# Fitting a nanobody to a fungal P-loop hydrolase protein

The site posed a mixed chemical problem: nonpolar side chains lay among acidic and basic ones on strands and loops, so a binder had to cover greasy patches without burying charges unpaired. The target was a P-loop containing nucleoside triphosphate hydrolase protein from Agaricomycetidae, possibly one domain of it.

Target sequence: MTLNLNHAANIYLAVTLPPASSYLQQPASLGLLHPAAAHVGQVGAMPDVQLVSVPKEEWEISEAKREEILAAFRAVGRVDVQAPKQRAKRGGDEL

Starting nanobody: EVQLVESGGGLVQPGGSLRLSCAASGFTFSDSFMSWVRQAPGKGLEWIGRITPEDWTYYNPSLKSLVTISRDNSKNTLYLQMNSLRAEDTATYYCAKITLDVEAGYDDGGMVDYWGQGTTVTVSS

The two are predicted to dock like this:
């Protein structure tokens, strides 16, 4: 499944579901867990990792808003925040 | 450096069982998503399953009854147990380290970070 990402407008959450999760049958329902969030699609070839988007304007309101969003998804699985990478190295990759 | 070394392949009779091992080094194994993939001669890659840091496993539905993925974090080793093997299970089996990095894109090739060199399983009378 091919995903179209817009990192300029959105923060993405990778939600990894446990094997017995009801969301494995209806992953689009992840978009209902918080009003700021929308289900984007499957990450990779297997359905256990699902991608959710949050508009940057909602994510950047406050730390409390970010925690509210994260808590909604951490209730159903493992959450890994997928922000755009910013490479800040002092003279090389080993730092 | 990341290294993944598969072992345990060989010749097995139809109906037999085999356990493959993948010795991992160069990264924090207990925090990593890991996967098994196979490639039959002349065929494309086929995903077998995935294991998370929480030890949650998810399997290719066509293989679910035949395989079990597990790991031992104290030995940095990933395992694939295969049962009731058939000739169609003849393949090179690869261990893979998965990275959930959306910056690389979400095409099928964007999730596997490192591959092992593979171990060959031949199911034959």
């Amino acid at each position: 499944m091919t995903l179209n990402l817009n990192h300029a407008a959105n923060i993405y959450l990778a939600v990894t579901l446990p094997p017995a999760s009801s969301y494995l049958q209806q992953p689009a329902s992840l978009g209902l867990l918080h009003p700021a969030a929308a289900h984007v699609g499957q990450v990779g070839a297997m359905p256990d990792v699902q991608l959710v988007s949050v508009p940057k304007e909602e994510w950047e309101i406050s730390e409390a808003k970010r925690e509210e969003i994260l808590a909604a998804f951490r209730a159903v699985g493992r959450v890994d925040v997928q922000a755009p990478k910013q490479r800040a190295k002092r003279g090389g990759d080993e730092l | 450096e990341v290294q993944l070394v598969e072992s345990g392949g060989g010749l097995v009779q139809p109906g037999g069982s085999l356990r493959l091992s993948c010795a991992a080094s160069g990264f924090t194994f207990s925090d990593s998503f890991m996967s098994w993939v196979r490639q039959a001669p002349g065929k494309g890659l086929e995903w077998i399953g995935r294991i998370t840091p929480e030890d949650w496993t998810y399997y290719n539905p066509s293989l679910k009854s035949l395989v079990t993925i597990s790991r031992d974090n104290s030995k940095n080793t990933l395992y694939l147990q295969m049962n009731s093997l058939r000739a169609e299970d003849t393949a090179t089996y690869y261990c893979a380290k998965i990275t959930l990095d959306v910056e690389a894109g979400y095409d099928d090739g964007g999730m596997v970070d490192y591959w092992g060199q593979g171990t060959t399983v031949t199911v034959s009378s």

All structures and outcomes were computed, and none was confirmed by experiment. Numbering is sequential along each chain, not by an antibody scheme.

In the starting model, the binder's CDR2 loop laid Trp56 across target residues 16–19, Gly77 and Arg78. Binder Arg50 and Glu54 formed salt bridges with target Asp48 and Arg78, respectively, while CDR3 reached target Val49 and Leu51. Each variant was made from the current lead and compared with it.

## 1. Pro53Glu, Thr57Val, Leu100Ser

Pro53Glu, Thr57Val and Leu100Ser were tried; binding dropped, per the model. Binder Pro53 and Thr57 had grazed target Arg78 and Pro19, and Leu100 had rested on target Val49. A small, polar serine may have given up that nonpolar contact, but the variant could not be placed reliably. The starting design remained the current lead.

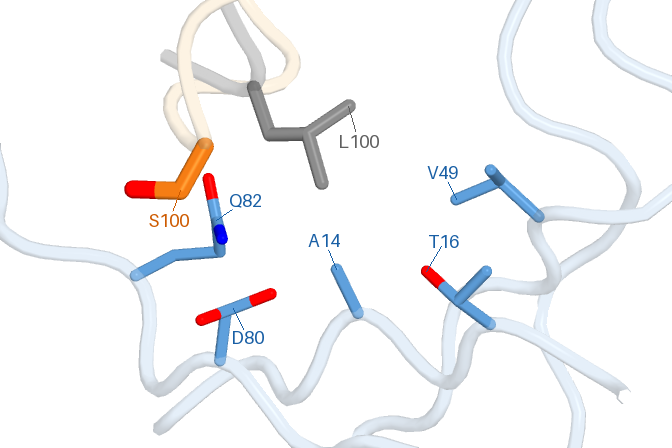
Leu100Ser near target Ala14, Val49 and Asp80, with the old side chain gray, the new one orange and target residues blue. Here and below, any dashes link polar atoms that lie close in one sampled model; the text counts only contacts that most of the models share.

## 2. Tyr58Leu

For Tyr58Leu, predicted affinity went up. The binder's tyrosine had lain against target Asp48, whereas leucine met target Met46 and Pro47 in a shifted pose. An aliphatic side chain plausibly suited this nonpolar pair better than the ring had suited a carboxylate. This became the current lead.

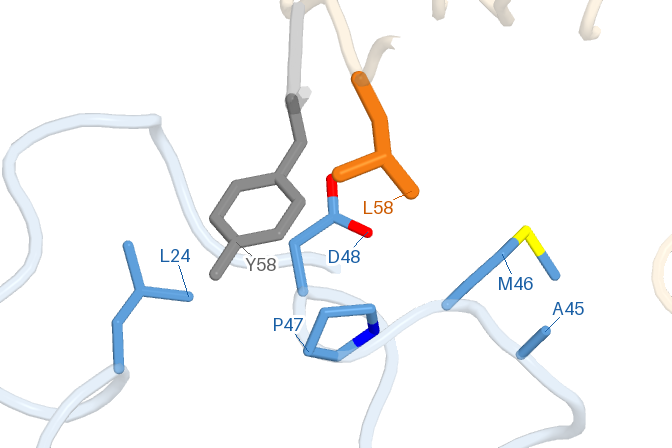
Tyr58Leu beside target Met46, Pro47 and Asp48.

## 3. Phe33Tyr, Arg50Lys, Glu103His

With Phe33Tyr, Arg50Lys and Glu103His, the binder's modelled hold loosened sharply. The original residues had contacted target Arg78, Asp48 and His7, respectively, and no dependable pose emerged for their replacements. Lysine kept the charge but may have lacked arginine's reach and hydrogen-bonding geometry. The set was discarded.

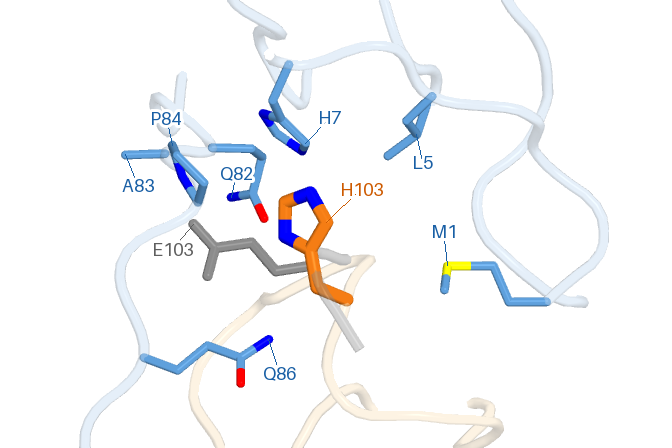
Glu103His with target Leu5, His7 and Gln82.

## 4. Glu54Trp, Tyr106Phe, Met111Pro

Glu54Trp, Tyr106Phe and Met111Pro were tried; predicted binding fell steeply, and the variant was dropped. Its pose was uncertain. Of the three binder residues, only Glu54 had made steady contact, through a salt bridge to target Arg78 that tryptophan could not supply. Proline may also have distorted CDR3.

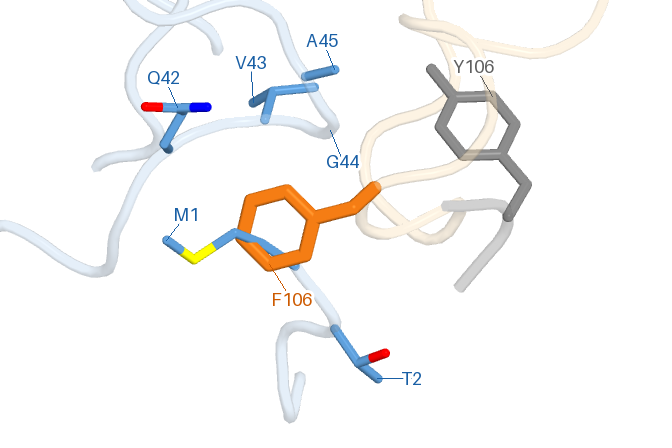
Tyr106Phe, laid onto the earlier design's pose, near target Val43, Gly44 and Ala45.

## 5. Pro53Ala

For Pro53Ala, computed affinity went down. The binder's proline had pressed against target Arg78, but alanine only brushed it, and the pose moved. The ring probably offered both contact surface and a stiffer CDR2 backbone. Proline stayed.

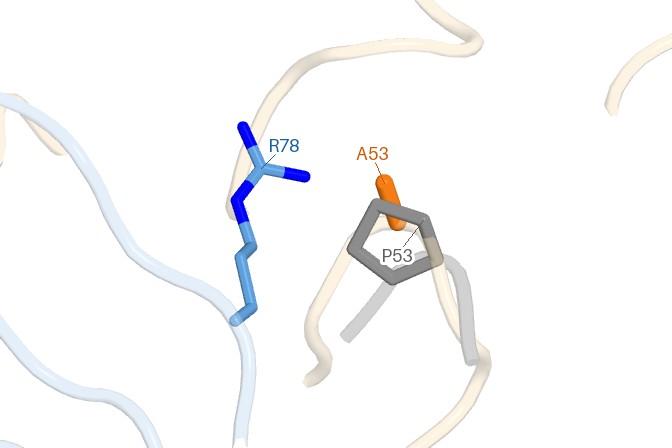
Pro53Ala beside target Arg78.

## 6. Arg50Glu, Leu58Phe, Leu100Lys

With Arg50Glu, Leu58Phe and Leu100Lys, the predicted hold weakened greatly, and no trustworthy pose remained. Binder Arg50 had paired with target Asp48, and both leucines had touched target Met46. Setting an acid opposite an acid, or a lysine on a nonpolar patch, could have been costly. None was kept.

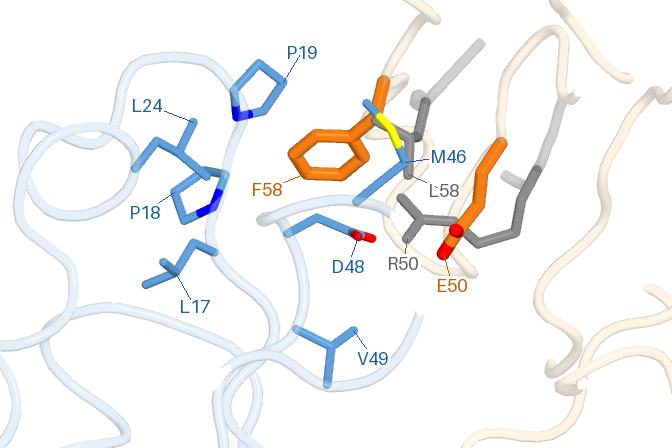
Leu58Phe and Arg50Glu near target Met46, Asp48 and Val49.

## 7. Thr99Ser, Ala104Tyr, Asp108Tyr

Thr99Ser, Ala104Tyr and Asp108Tyr were tried; binding rose, per the model. None of these binder positions had made steady contact, and afterwards only Tyr104 skimmed target Ala88. Elsewhere, binder Trp56 gained contact with target Gly77, while binder Val102 lost target Leu5. These small changes did not explain the gain. All three substitutions entered the current lead.

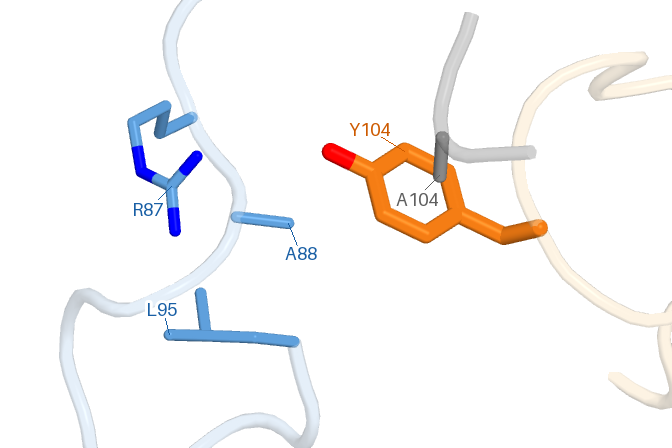
Ala104Tyr with target Arg87, Ala88 and Leu95.

## 8. Leu58Tyr, Tyr104Ile, Tyr106Asp

For Leu58Tyr, Tyr104Ile and Tyr106Asp, predicted affinity was far lower. Binder residue 58 left target Met46 and Pro47 for Pro19, Asp48 and a hydrogen bond to the Leu17 backbone. The other two positions lost only faint contacts. Leaving the nonpolar pair probably contributed, consistent with variant 2, and the current lead stood.

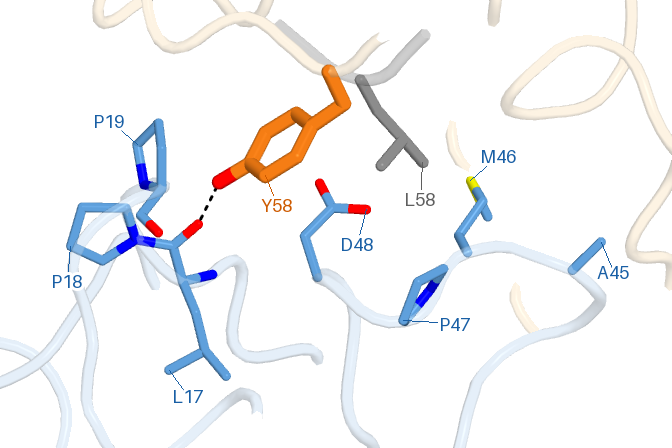
Leu58Tyr among target Leu17, Pro19, Met46, Pro47 and Asp48.

## 9. Asp55Gly, Trp56Tyr, Tyr106Asp

With Asp55Gly, Trp56Tyr and Tyr106Asp, the computed hold loosened markedly. Binder Tyr56 retained target Leu17, Pro18 and Pro19 but lost Thr16, Gly77 and Arg78, suggesting that one ring could not span what the indole had. Binder Gly55 and Asp106 made no steady contact, while Tyr104 picked up target Arg87. The variant was set aside.

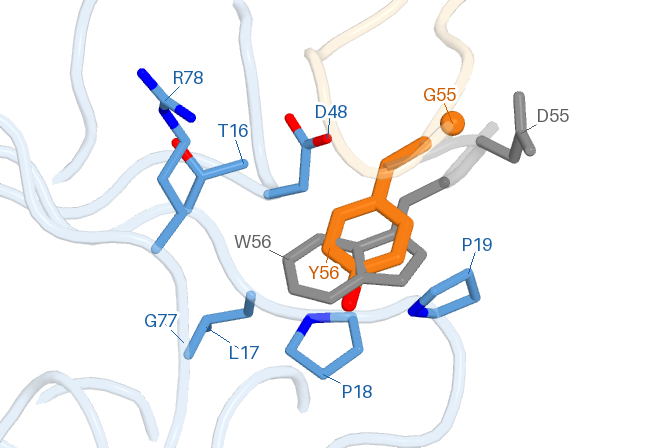
Trp56Tyr and Asp55Gly near target Thr16, Pro18, Pro19 and Arg78.

## 10. Arg50Asp, Pro53Asp, Val102Gln

Arg50Asp, Pro53Asp and Val102Gln were tried; modelled binding dropped heavily, with no reliable placement. The substitutions removed the partner of target Asp48, took the proline off target Arg78, and put a polar amide where valine had met target Val43, Leu51 and Gln82. Any could have hurt, and none was retained.

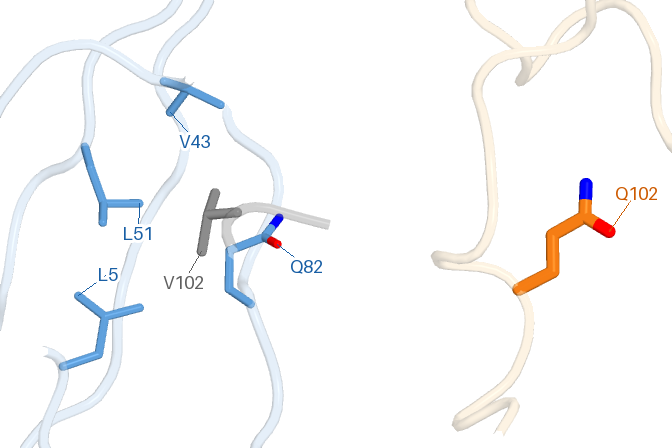
Val102Gln, laid onto the earlier design's pose, with target Leu5, Val43, Leu51 and Gln82.

## 11. Gly105Ala, Tyr106Glu, Gly109Tyr

For Gly105Ala, Tyr106Glu and Gly109Tyr, predicted affinity went up. Their own contacts were sparse: Ala105 brushed target residues 43–45, Glu106 grazed target Thr2, and Tyr109 lost glycine's faint touch on target Met46. However, binder Leu100 gained contact with target Ala14 and a hydrogen bond from its own backbone to target Gln82, and binder Tyr108 bonded to the target's Ala45 backbone. Replacing two flexible glycines may have settled CDR3, though no substitution was tested alone. This became the current lead.

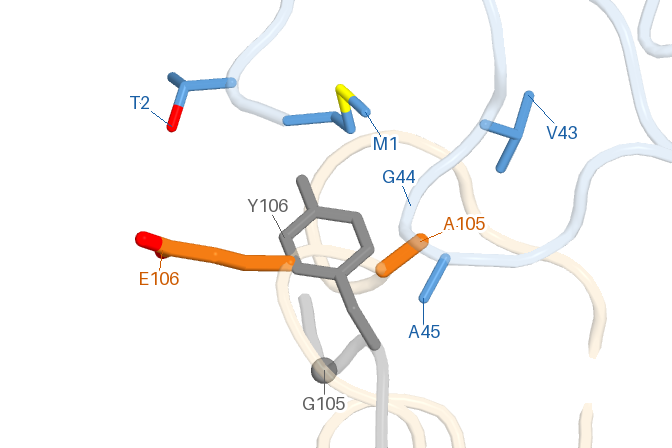
Tyr106Glu and Gly105Ala near target Thr2, Val43, Gly44 and Ala45.

## 12. Arg50Leu

With Arg50Leu, the expected hold slackened greatly. The salt bridge to target Asp48 vanished, and leucine scarcely reached target Met46. Binder Leu58 traded target Met46 and Pro47 for Thr16, and binder Leu100 lost target Ala14. New contacts from binder Trp47 to target Ala45 and Met46 did not compensate. This single substitution suggested that the charge pair also aligned its neighbours, and arginine stayed.

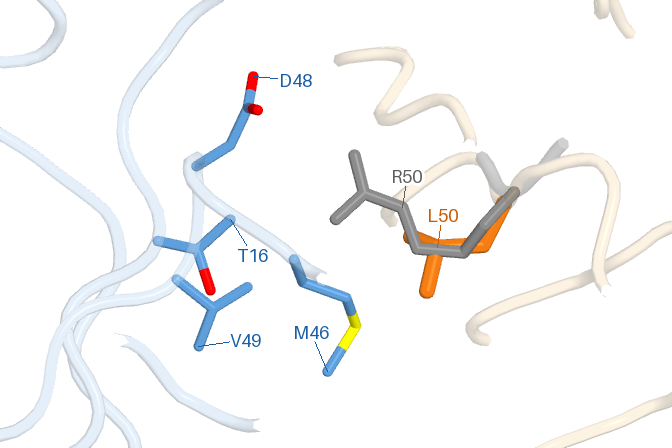
Arg50Leu with target Thr16, Met46, Asp48 and Val49.

## 13. Ser99His, Leu100Ile, Asp101Pro

Ser99His, Leu100Ile and Asp101Pro were tried; binding declined, per the model. Binder Leu100 had nestled against target Ala14, Val49 and Asp80, whereas isoleucine made only glancing contacts in a shifted pose. Binder Pro101 took over target Val43 from Val102, and His99 had no steady partner. Binder residues 100 and 102 both lost their backbone hydrogen bonds to target Gln82, perhaps because β-branching and proline reshaped the segment. The set was dropped.

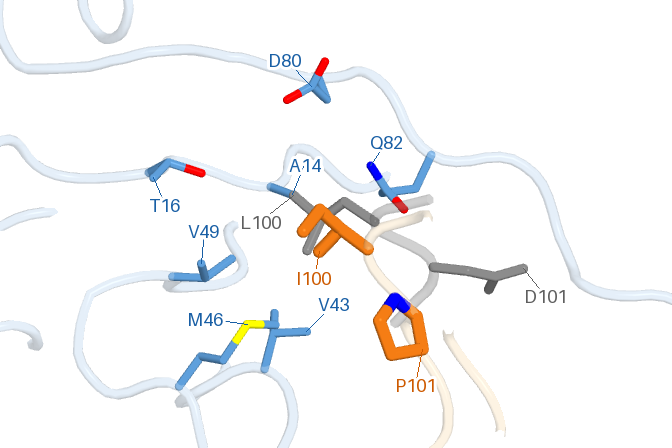
Leu100Ile and Asp101Pro near target Ala14, Val43, Val49 and Gln82.

## 14. Phe33Tyr

For Phe33Tyr, predicted affinity was essentially flat. The ring stayed on target Arg78, the tyrosine hydrogen-bonded to target Thr16 and Asp80, and the binder's Asp31 backbone bonded to target Arg78. The new bonds may only have repaid the cost of stripping water from polar groups. Phenylalanine stayed.

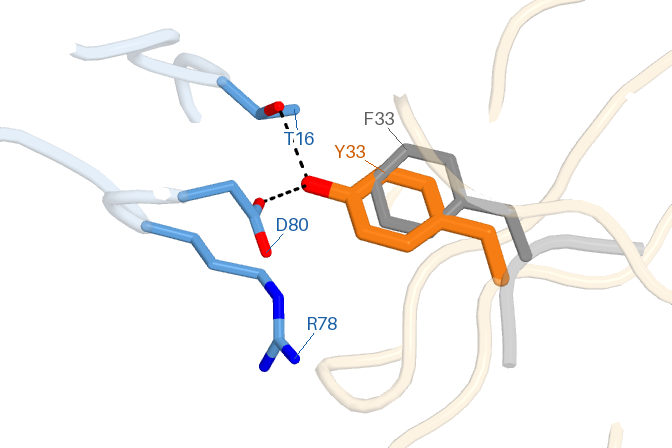
Phe33Tyr beside target Thr16, Arg78 and Asp80.

## 15. Phe33Tyr, Ile98Leu, Val112Ile

With Phe33Tyr, Ile98Leu and Val112Ile, the modelled hold was about unchanged. Binder Tyr33 repeated its hydrogen bonds, Leu98 made no steady contact, and Ile112 just reached target Arg87. Binder Tyr108 lost its bond to target Ala45. These conservative substitutions appeared tolerated but were not carried forward.

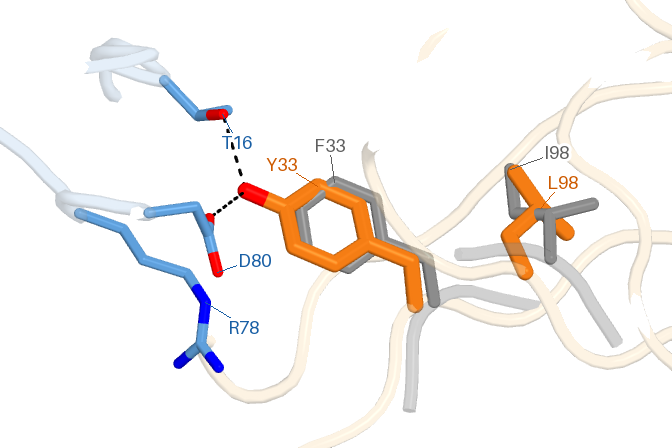
Phe33Tyr and Ile98Leu with target Thr16, Arg78 and Asp80.

## 16. Trp56Tyr, Leu58Val, Val102Leu

Trp56Tyr, Leu58Val and Val102Leu were tried; predicted binding fell sharply, and the pose was unresolved. Two binder side chains shrank, over target residues 16–19 and Met46, while the third grew where valine had fitted against target Val43 and Leu51. Tryptophan's loss echoed variant 9, but the causes could not be separated. The current lead stood.

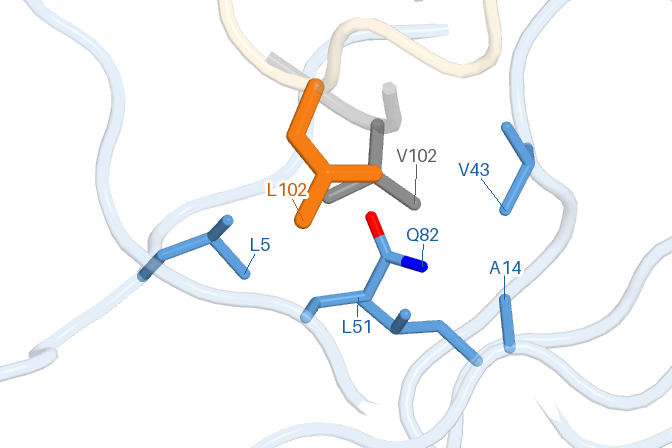
Val102Leu among target Val43, Leu51 and Gln82.

## 17. Leu58Trp, Ala105Leu, Met111Pro

For Leu58Trp, Ala105Leu and Met111Pro, computed affinity went far down. In a shifted pose, binder Trp58 met target Leu24, Pro47 and Asp48, hydrogen-bonding to the last, and Leu105 leaned on target Val43. Binder positions 58 and 111 both lost target Met46, although Arg50 gained it, and Tyr108 lost its bond to target Ala45. Added bulk or a proline kink may have disturbed the fit. The variant was discarded.

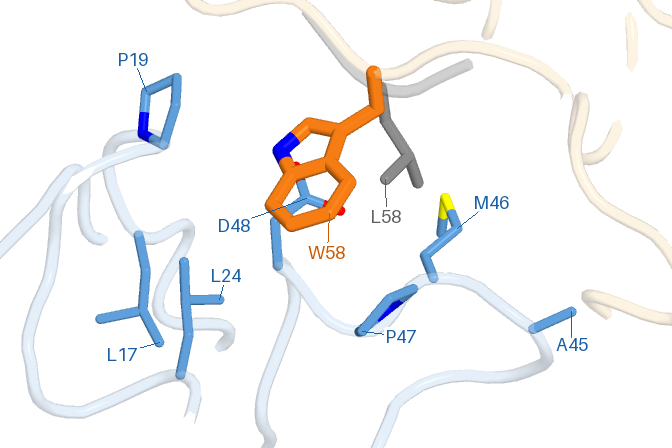
Leu58Trp near target Leu24, Met46, Pro47 and Asp48.

## The resulting design

Variant 11 was the best overall, with far better predicted binding than the start. It carried Tyr58Leu, Thr99Ser, Ala104Tyr, Gly105Ala, Tyr106Glu, Asp108Tyr and Gly109Tyr.

Final sequence: EVQLVESGGGLVQPGGSLRLSCAASGFTFSDSFMSWVRQAPGKGLEWIGRITPEDWTLYNPSLKSLVTISRDNSKNTLYLQMNSLRAEDTATYYCAKISLDVEYAEDYYGMVDYWGQGTTVTVSS

Its confidently modelled interface also placed binder Glu103 at target Leu5 and His7, Tyr104 on target Lys85, Asp113 in a salt bridge with target Arg90, and framework Trp115 on target Leu95.

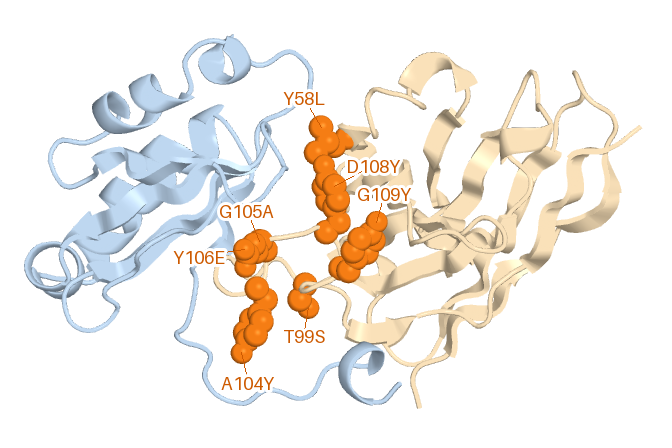
The final complex, with the target pale blue, the binder pale orange and side chains that differ from the start as orange spheres.

## What this target wanted from a binder

In CDR2, the predictions favored arginine at binder position 50 opposite target Asp48, proline at 53 against target Arg78, and leucine at 58 on target Met46 and Pro47. Single substitutions supported each. Grouped substitutions suggested, less firmly, an acid at 54 for target Arg78 and a broad tryptophan at 56. In CDR1, phenylalanine and tyrosine served about equally at 33.

In CDR3, the predictions favored nonpolar Leu100 and Val102 with their backbones bonded to target Gln82, along with the sets that brought in tyrosines at 104, 108 and 109 and replaced two glycines. They disfavored losing Arg50, and variants with aromatics at 58, a smaller ring at 56, or prolines at 101 or 111. Extra hydrogen bonds alone did not ensure better predicted binding.